The target is UPF0305 protein MK0666 from Methanopyrus kandleri: MLRRDAWRQARFVHPRSYREKILRSLFFALTARINQMRRLDPEEYPEDPIEGYDRFLEIVREYAEDPDYDSPLLLLYESLSAAYAIFLRGEPVHPPGTEFPGVGKVRRTDDCYYCPIKERREDQPGSFCTLCPAEQDPEVVS

The starting design is a 64-residue, three-helix minibinder: MEELAEMVAKIFSFLSGSEEDKEGFKEFIKENEEEAKKLIEELINLSIKELAKVLAEATRSALQ

Backbone model:
Amino acid sequence: MLRRDAWRQARFVHPRSYREKILRSLFFALTARINQMRRLDPEEYPEDPIEGYDRFLEIVREYAEDPDYDSPLLLLYESLSAAYAIFLRGEPVHPPGTEFPGVGKVRRTDDCYYCPIKERREDQPGSFCTLCPAEQDPEVVS
Amino acid sequence: MEELAEMVAKIFSFLSGSEEDKEGFKEFIKENEEEAKKLIEELINLSIKELAKVLAEATRSALQ
Repeated sequence: MLRRDAWRQARFVHPRSYREKILRSLFFALTARINQMRRLDPEEYPEDPIEGYDRFLEIVREYAEDPDYDSPLLLLYESLSAAYAIFLRGEPVHPPGTEFPGVGKVRRTDDCYYCPIKERREDQPGSFCTLCPAEQDPEVVS
Repeated sequence: MEELAEMVAKIFSFLSGSEEDKEGFKEFIKENEEEAKKLIEELINLSIKELAKVLAEATRSALQ
């Protein structure tokens, strides 16, 4: 436990590239939530479609069919993280405190989540941002 | 569903097991990429309840 925590801190203190920084953010998103997932009660959720879930599945399919996308494992990981956050928790895809270098970080107020990159990302193919409950952070210049 | 939960447990175990170098991460991706392709097709046919079952089972397996 403690060795794993120290490893995570060392690994994510000094990212070397923007891609590595984004991958570390996704890593934190899922890792922070793994223990929360252990307490899931599937019986709390309906068999019937819920708002936005069909669109989420369409996004996953679009990504899987994109010839430039070459990491099905990362797609599976990203999709599971996004689905959990959006539909099972009602939370942002990236947890509060997640930092986007040079841009800002996800923050929570009493009533709202703010994301620093929503406006930058929501029009991109395969983006889950249109489904994410966070709003664009008005203090961040897009 | 069992095969999807097994793959998700592998992902969670890898991330929790703290692989430190980029070569280990690349090899993990390569070793599981074809199975992941098949499992994406399963994922897109799941209801939200079924997805919750997969995640719950995978985390219990990975963290035990």

The site centres on a hydrophobic helical stretch of the target, from P72 to L88. Beside it lie the target's M37, R38 and a partly acidic segment from E43 to I50. Every statement about binding rests on a prediction, with structures and outcomes computed rather than measured.

## Step 1: Aliphatic swaps

Q: What does M7L+V8I+L43I+L46I do?

A: It is predicted to bind more weakly than the start. Binder L7 and I43 add packing on target L76, but binder I48 loses target P46 and L88, which may outweigh that gain.

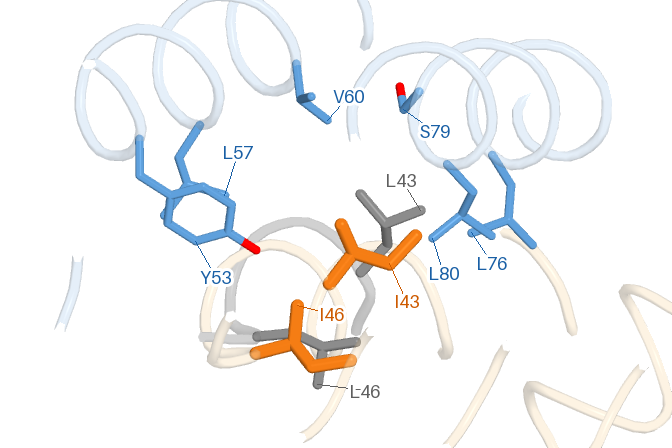
L43I+L46I near target Y53, L76 and L80, with old side chains gray, new ones orange and target residues blue. Here and below, any dashes link polar atoms that lie close in one sampled model; the text follows the consensus of the predictions, so the two can differ.

## Step 2: Loops and helix 3

Q: How does S18D+S47L+L51I+R60Q fare?

A: It comes out far behind in the prediction, with no reliable placement. Leucine cannot make binder S47's side-chain hydrogen bond to target E47, one possible cause.

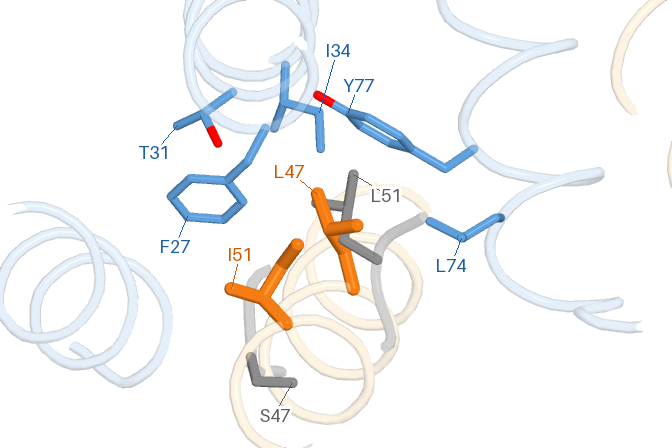
S47L+L51I near target F27, I34 and Y77, with the old binder laid onto the new pose.

## Step 3: Rings and an arginine

Q: What about F28Y+I48P+K49R+T59F?

A: It is predicted to destabilize the complex greatly. Binder I48 nestles among target P46, I50, Y53, F87 and L88, whereas proline only grazes this hydrophobic cluster, and the binder shifts.

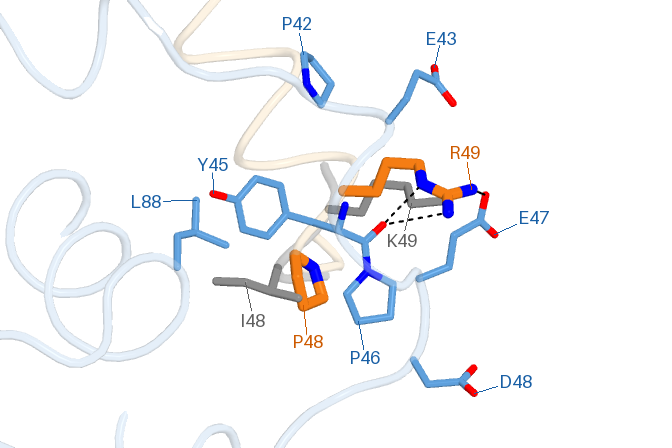
I48P+K49R beside target Y45, P46, E47 and L88.

## Step 4: Charge and bulk

Q: What follows from D21E+K22D+A36F+I48R?

A: Predicted binding is far weaker, and the binder's position is uncertain. A charged arginine probably suits the target's hydrophobic cluster poorly, though the other substitutions may contribute.

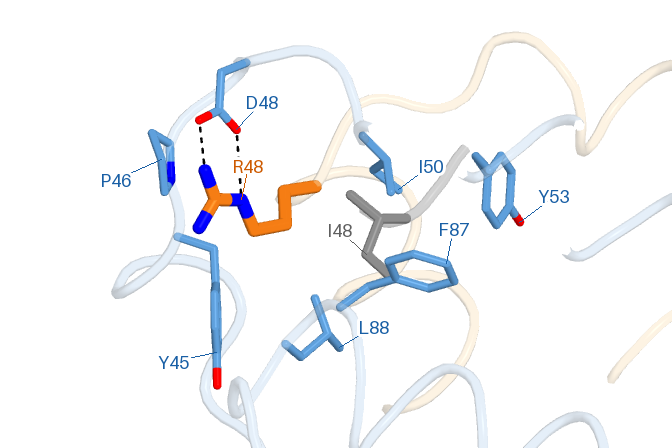
I48R with target I50, Y53, F87 and L88.

## Step 5: Larger side chains

Q: Does S18V+A36V+K53Y+A56M matter?

A: Predicted binding stays about the same. Binder Y53 adds a hydrogen bond to target E43, while binder M56 touches only the partners alanine already has.

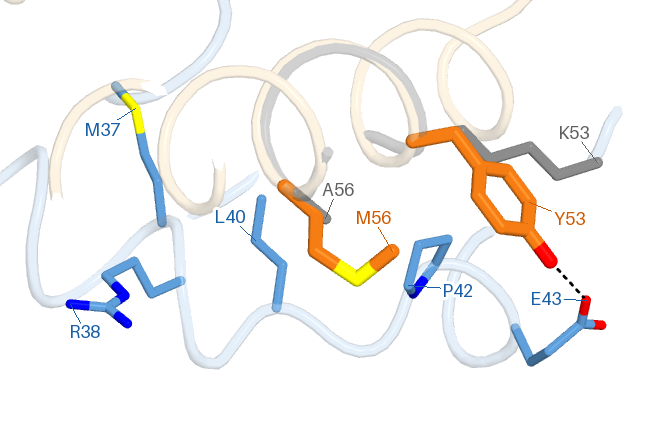
K53Y+A56M near target L40, P42 and E43.

## Step 6: Acid to amide

Q: What does E33Q do alone?

A: It is predicted to bind more tightly and becomes the best design so far. Glutamate merely rests against target P72, while glutamine also hydrogen-bonds to target S71 and the L73 backbone. Its amide can both donate and accept hydrogen bonds, which probably explains the gain.

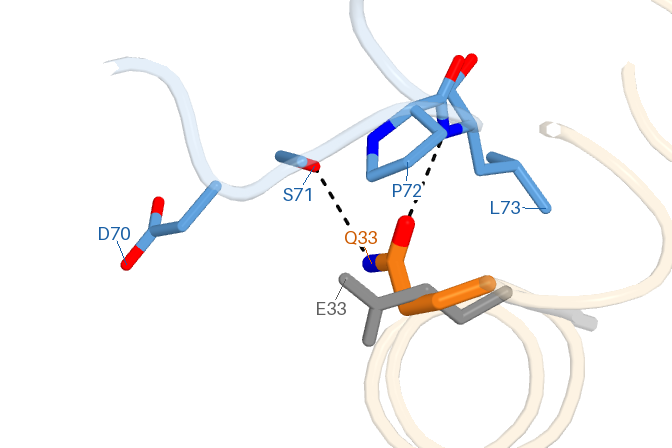
E33Q beside target S71, P72 and L73.

## Step 7: Basic residues and a leucine

Q: With Q33 kept, how does K22R+I40L+I44K+K49R fare?

A: It comes out behind in the prediction. Binder R49 adds a salt bridge to target E47, but binder position 44 loses target V60 and R61, and contacts with target Y53 drop away.

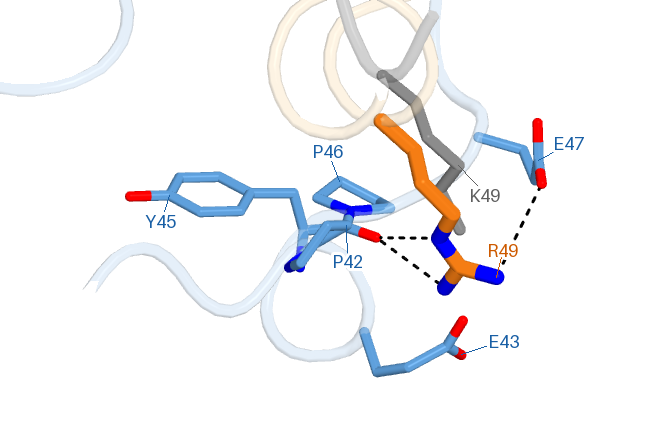
K49R with target E43, Y45 and E47.

## Step 8: Small hydroxyls

Q: What about V8T+K22R+I44K+T59S?

A: The prediction is about level. Binder T8 retains valine's contact with target L80. Binder S59 adds hydrogen bonds to the target backbone at M37 and R38, perhaps offsetting losses at target Y53.

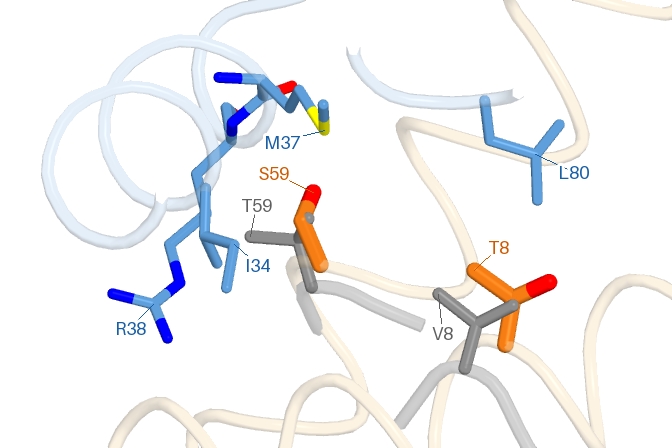
V8T+T59S near target M37, R38 and L80.

## Step 9: Across the helices

Q: What comes of S13A+I44K+K49R+T59S?

A: Predicted binding barely moves. Binder A13 stays off the interface. The binder's R49 and S59 gain hydrogen bonds to the target backbone, while its I48 loses target Y53 and F87.

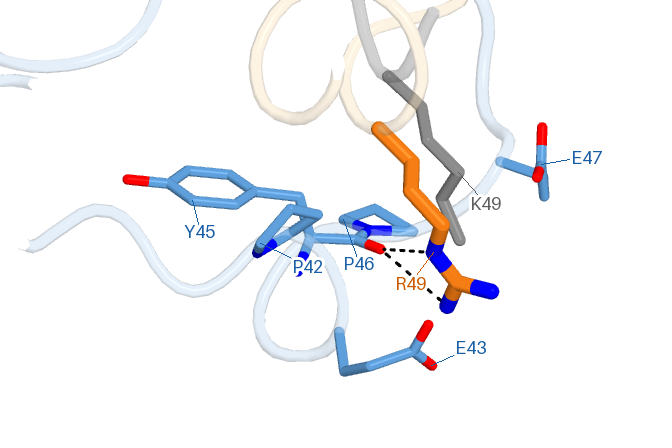
K49R beside target E43, Y45 and P46.

## Step 10: Arginine at 22

Q: What does K22R do alone?

A: It leaves predicted binding essentially unchanged. The side chain trades a salt bridge to target D5 and contact with W7 for target F27, suggesting that the bridge is dispensable.

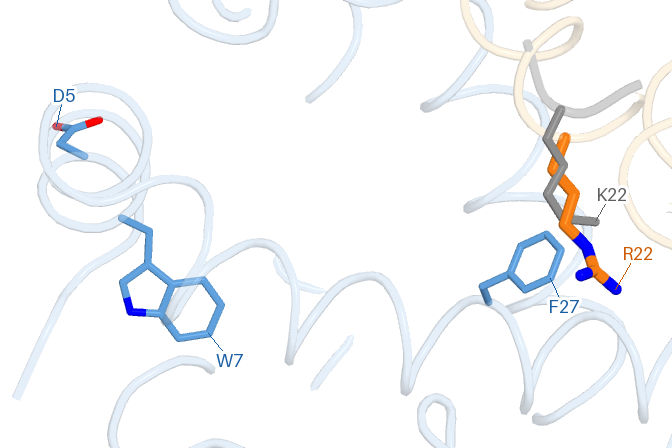
K22R with target D5, W7 and F27.

## Step 11: Helices 1 and 2

Q: How does E3K+M7I+K22F+Q33E fare?

A: This set is predicted to destabilize the complex. Binder F22 finds packing around target L23 and F27, but restoring glutamate removes binder Q33's hydrogen bonds. Given step 6, that reversal is the likeliest cause.

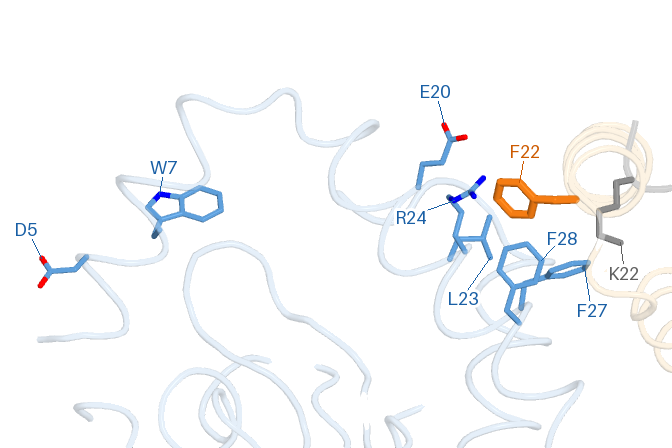
K22F near target L23, R24 and F27.

## Step 12: Arginine at 49

Q: Does K49R matter by itself?

A: The prediction is roughly a tie. Arginine forms salt bridges with target E43 and E47, where lysine bridges only E43. An extra ion pair may gain little because it competes with water.

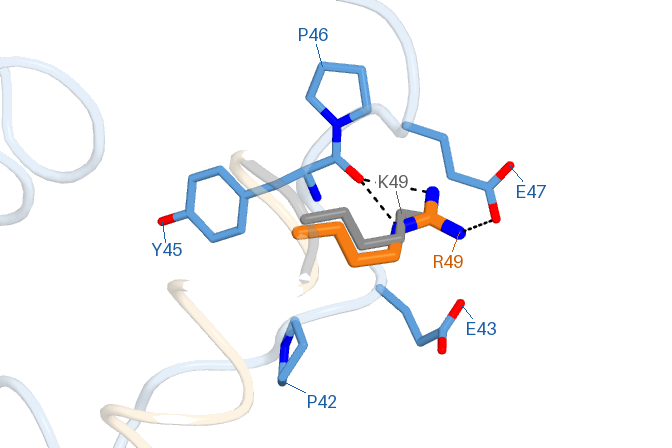
K49R with target E43 and E47.

## Step 13: A mixed set

Q: What does G17R+N32L+L39F+I48M do?

A: It is predicted to bind far more weakly, with no dependable pose. Methionine is hydrophobic too, so isoleucine's branched shape may matter at binder position 48, but the substitution is not isolated.

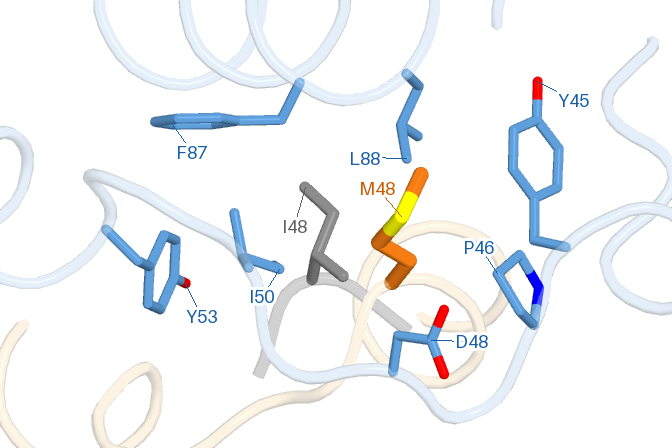
I48M with target I50, Y53, F87 and L88.

## Step 14: Tyrosine and familiar partners

Q: What about F14Y+I44K+K49R+T59S?

A: It comes out slightly ahead in the prediction, and all four substitutions carry forward. Binder K44 moves onto target L57, R49 bridges target E43 and E47, and S59 hydrogen-bonds to the target's R38 backbone. Step 9 shares those three substitutions, and binder Y14 makes no lasting contact, so the contacts leave this small edge unexplained.

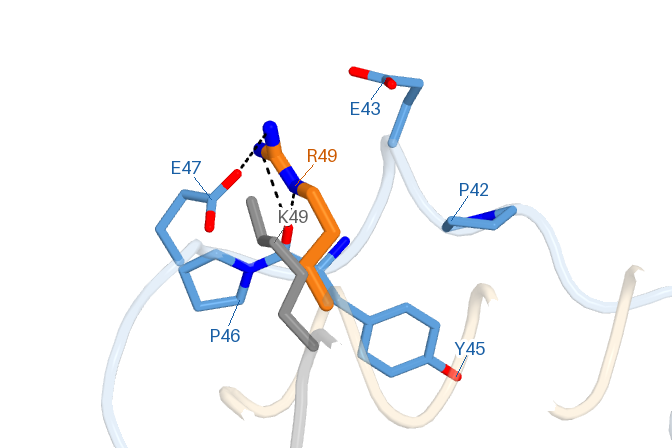
K49R near target P42, E43 and E47.

## Step 15: Position 22 revisited

Q: Does K22R act differently in this background?

A: Again, predicted binding holds steady. Lysine has no regular partner here, and arginine only brushes target Q9 and F27.

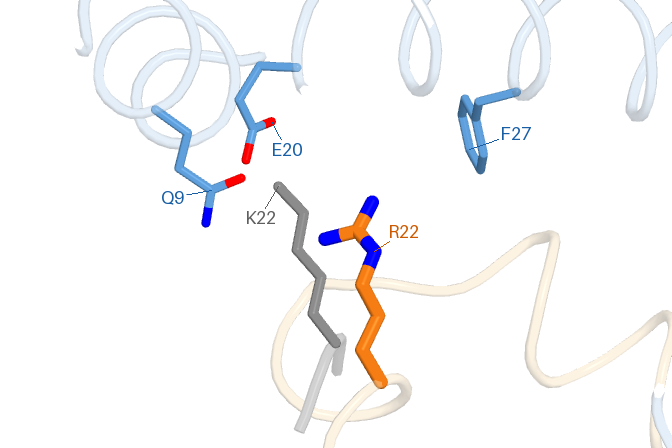
K22R near target Q9 and F27.

## Step 16: Branched side chains

Q: How does A5I+V8T+K22R+I40L fare?

A: It is predicted to stabilize the complex and becomes the best design so far. Binder R22 settles against target F27, and binder F25 regains target L73. The binder's T8 and L40 keep their predecessors' partners, while its I5 has none. No single substitution can take the credit.

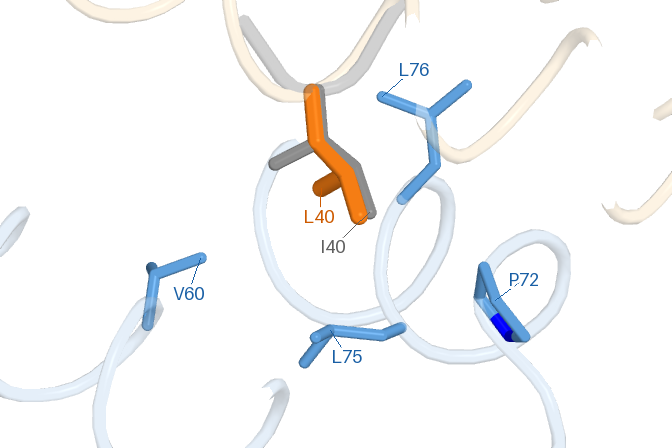
I40L beside target P72, L75 and L76.

## Step 17: Prolines and hydrophobic swaps

Q: What follows from L15I+Q33P+I48P+L51F?

A: The design falls far behind in the prediction. Binder I15 and F51 broaden their packing, but binder P33 loses glutamine's hydrogen bonds and P48 loses target Y45 and L88. Proline may also distort helix 2.

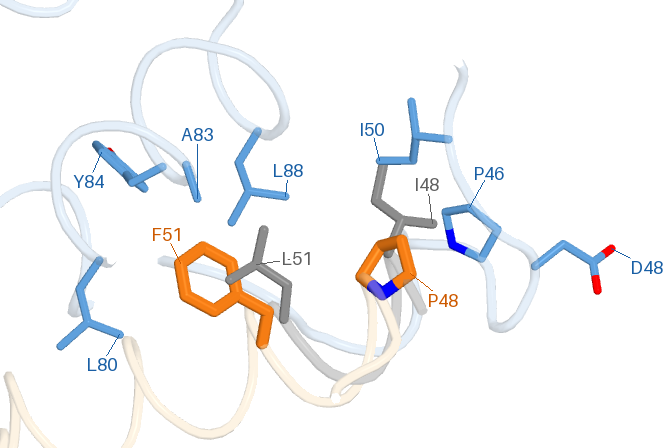
I48P+L51F near target P46, I50, Y84 and L88.

## Step 18: A charge reversal

Q: What does E3K do?

A: Predicted binding is about the same, so the substitution is not kept. Neither side chain holds a contact with the target, which probably explains the indifference.

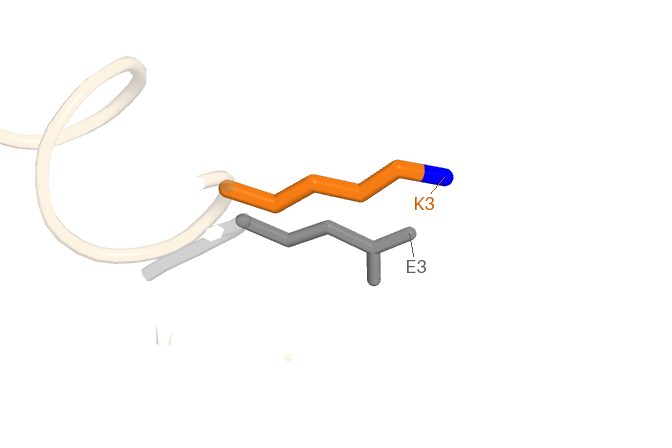
E3K, with no target residue close enough to draw.

## What this target wants

The overall best comes from step 16 and is predicted to bind far more tightly than the start, with a confidently modelled interface. It carries A5I+V8T+F14Y+K22R+E33Q+I40L+I44K+K49R+T59S.

Its sequence is: MEELIEMTAKIFSYLSGSEEDREGFKEFIKENQEEAKKLLEELKNLSIRELAKVLAEASRSALQ

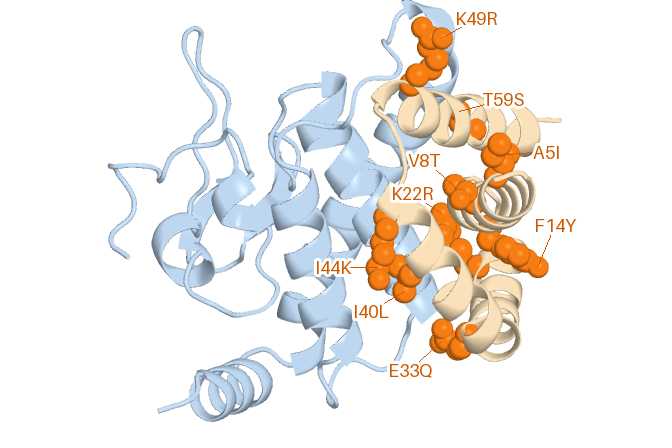
The final complex, with the target pale blue, the binder pale orange and side chains that differ from the start as orange spheres.

The predictions favor a hydrophobic binder face edged with hydrogen bonds. Binder I11, F12, F25, F28, L40, L43 and L55 cover the target's helical patch, though their individual contributions are untested. The clearest preference is glutamine at binder position 33, facing target S71 and the L73 backbone.

Isoleucine looks safest at binder position 48, against target P46 and L88. Every set replacing it falls far behind in the prediction, although it is never changed alone. Binder position 49 accepts lysine or arginine beside the target's acidic segment, and serine or threonine suits binder position 59 near target R38.

The predictions argue against glutamate at binder position 33 and, less directly, against proline at 33 or 48 and disturbing binder S47 and L51. They also show that an added salt bridge need not improve computed binding.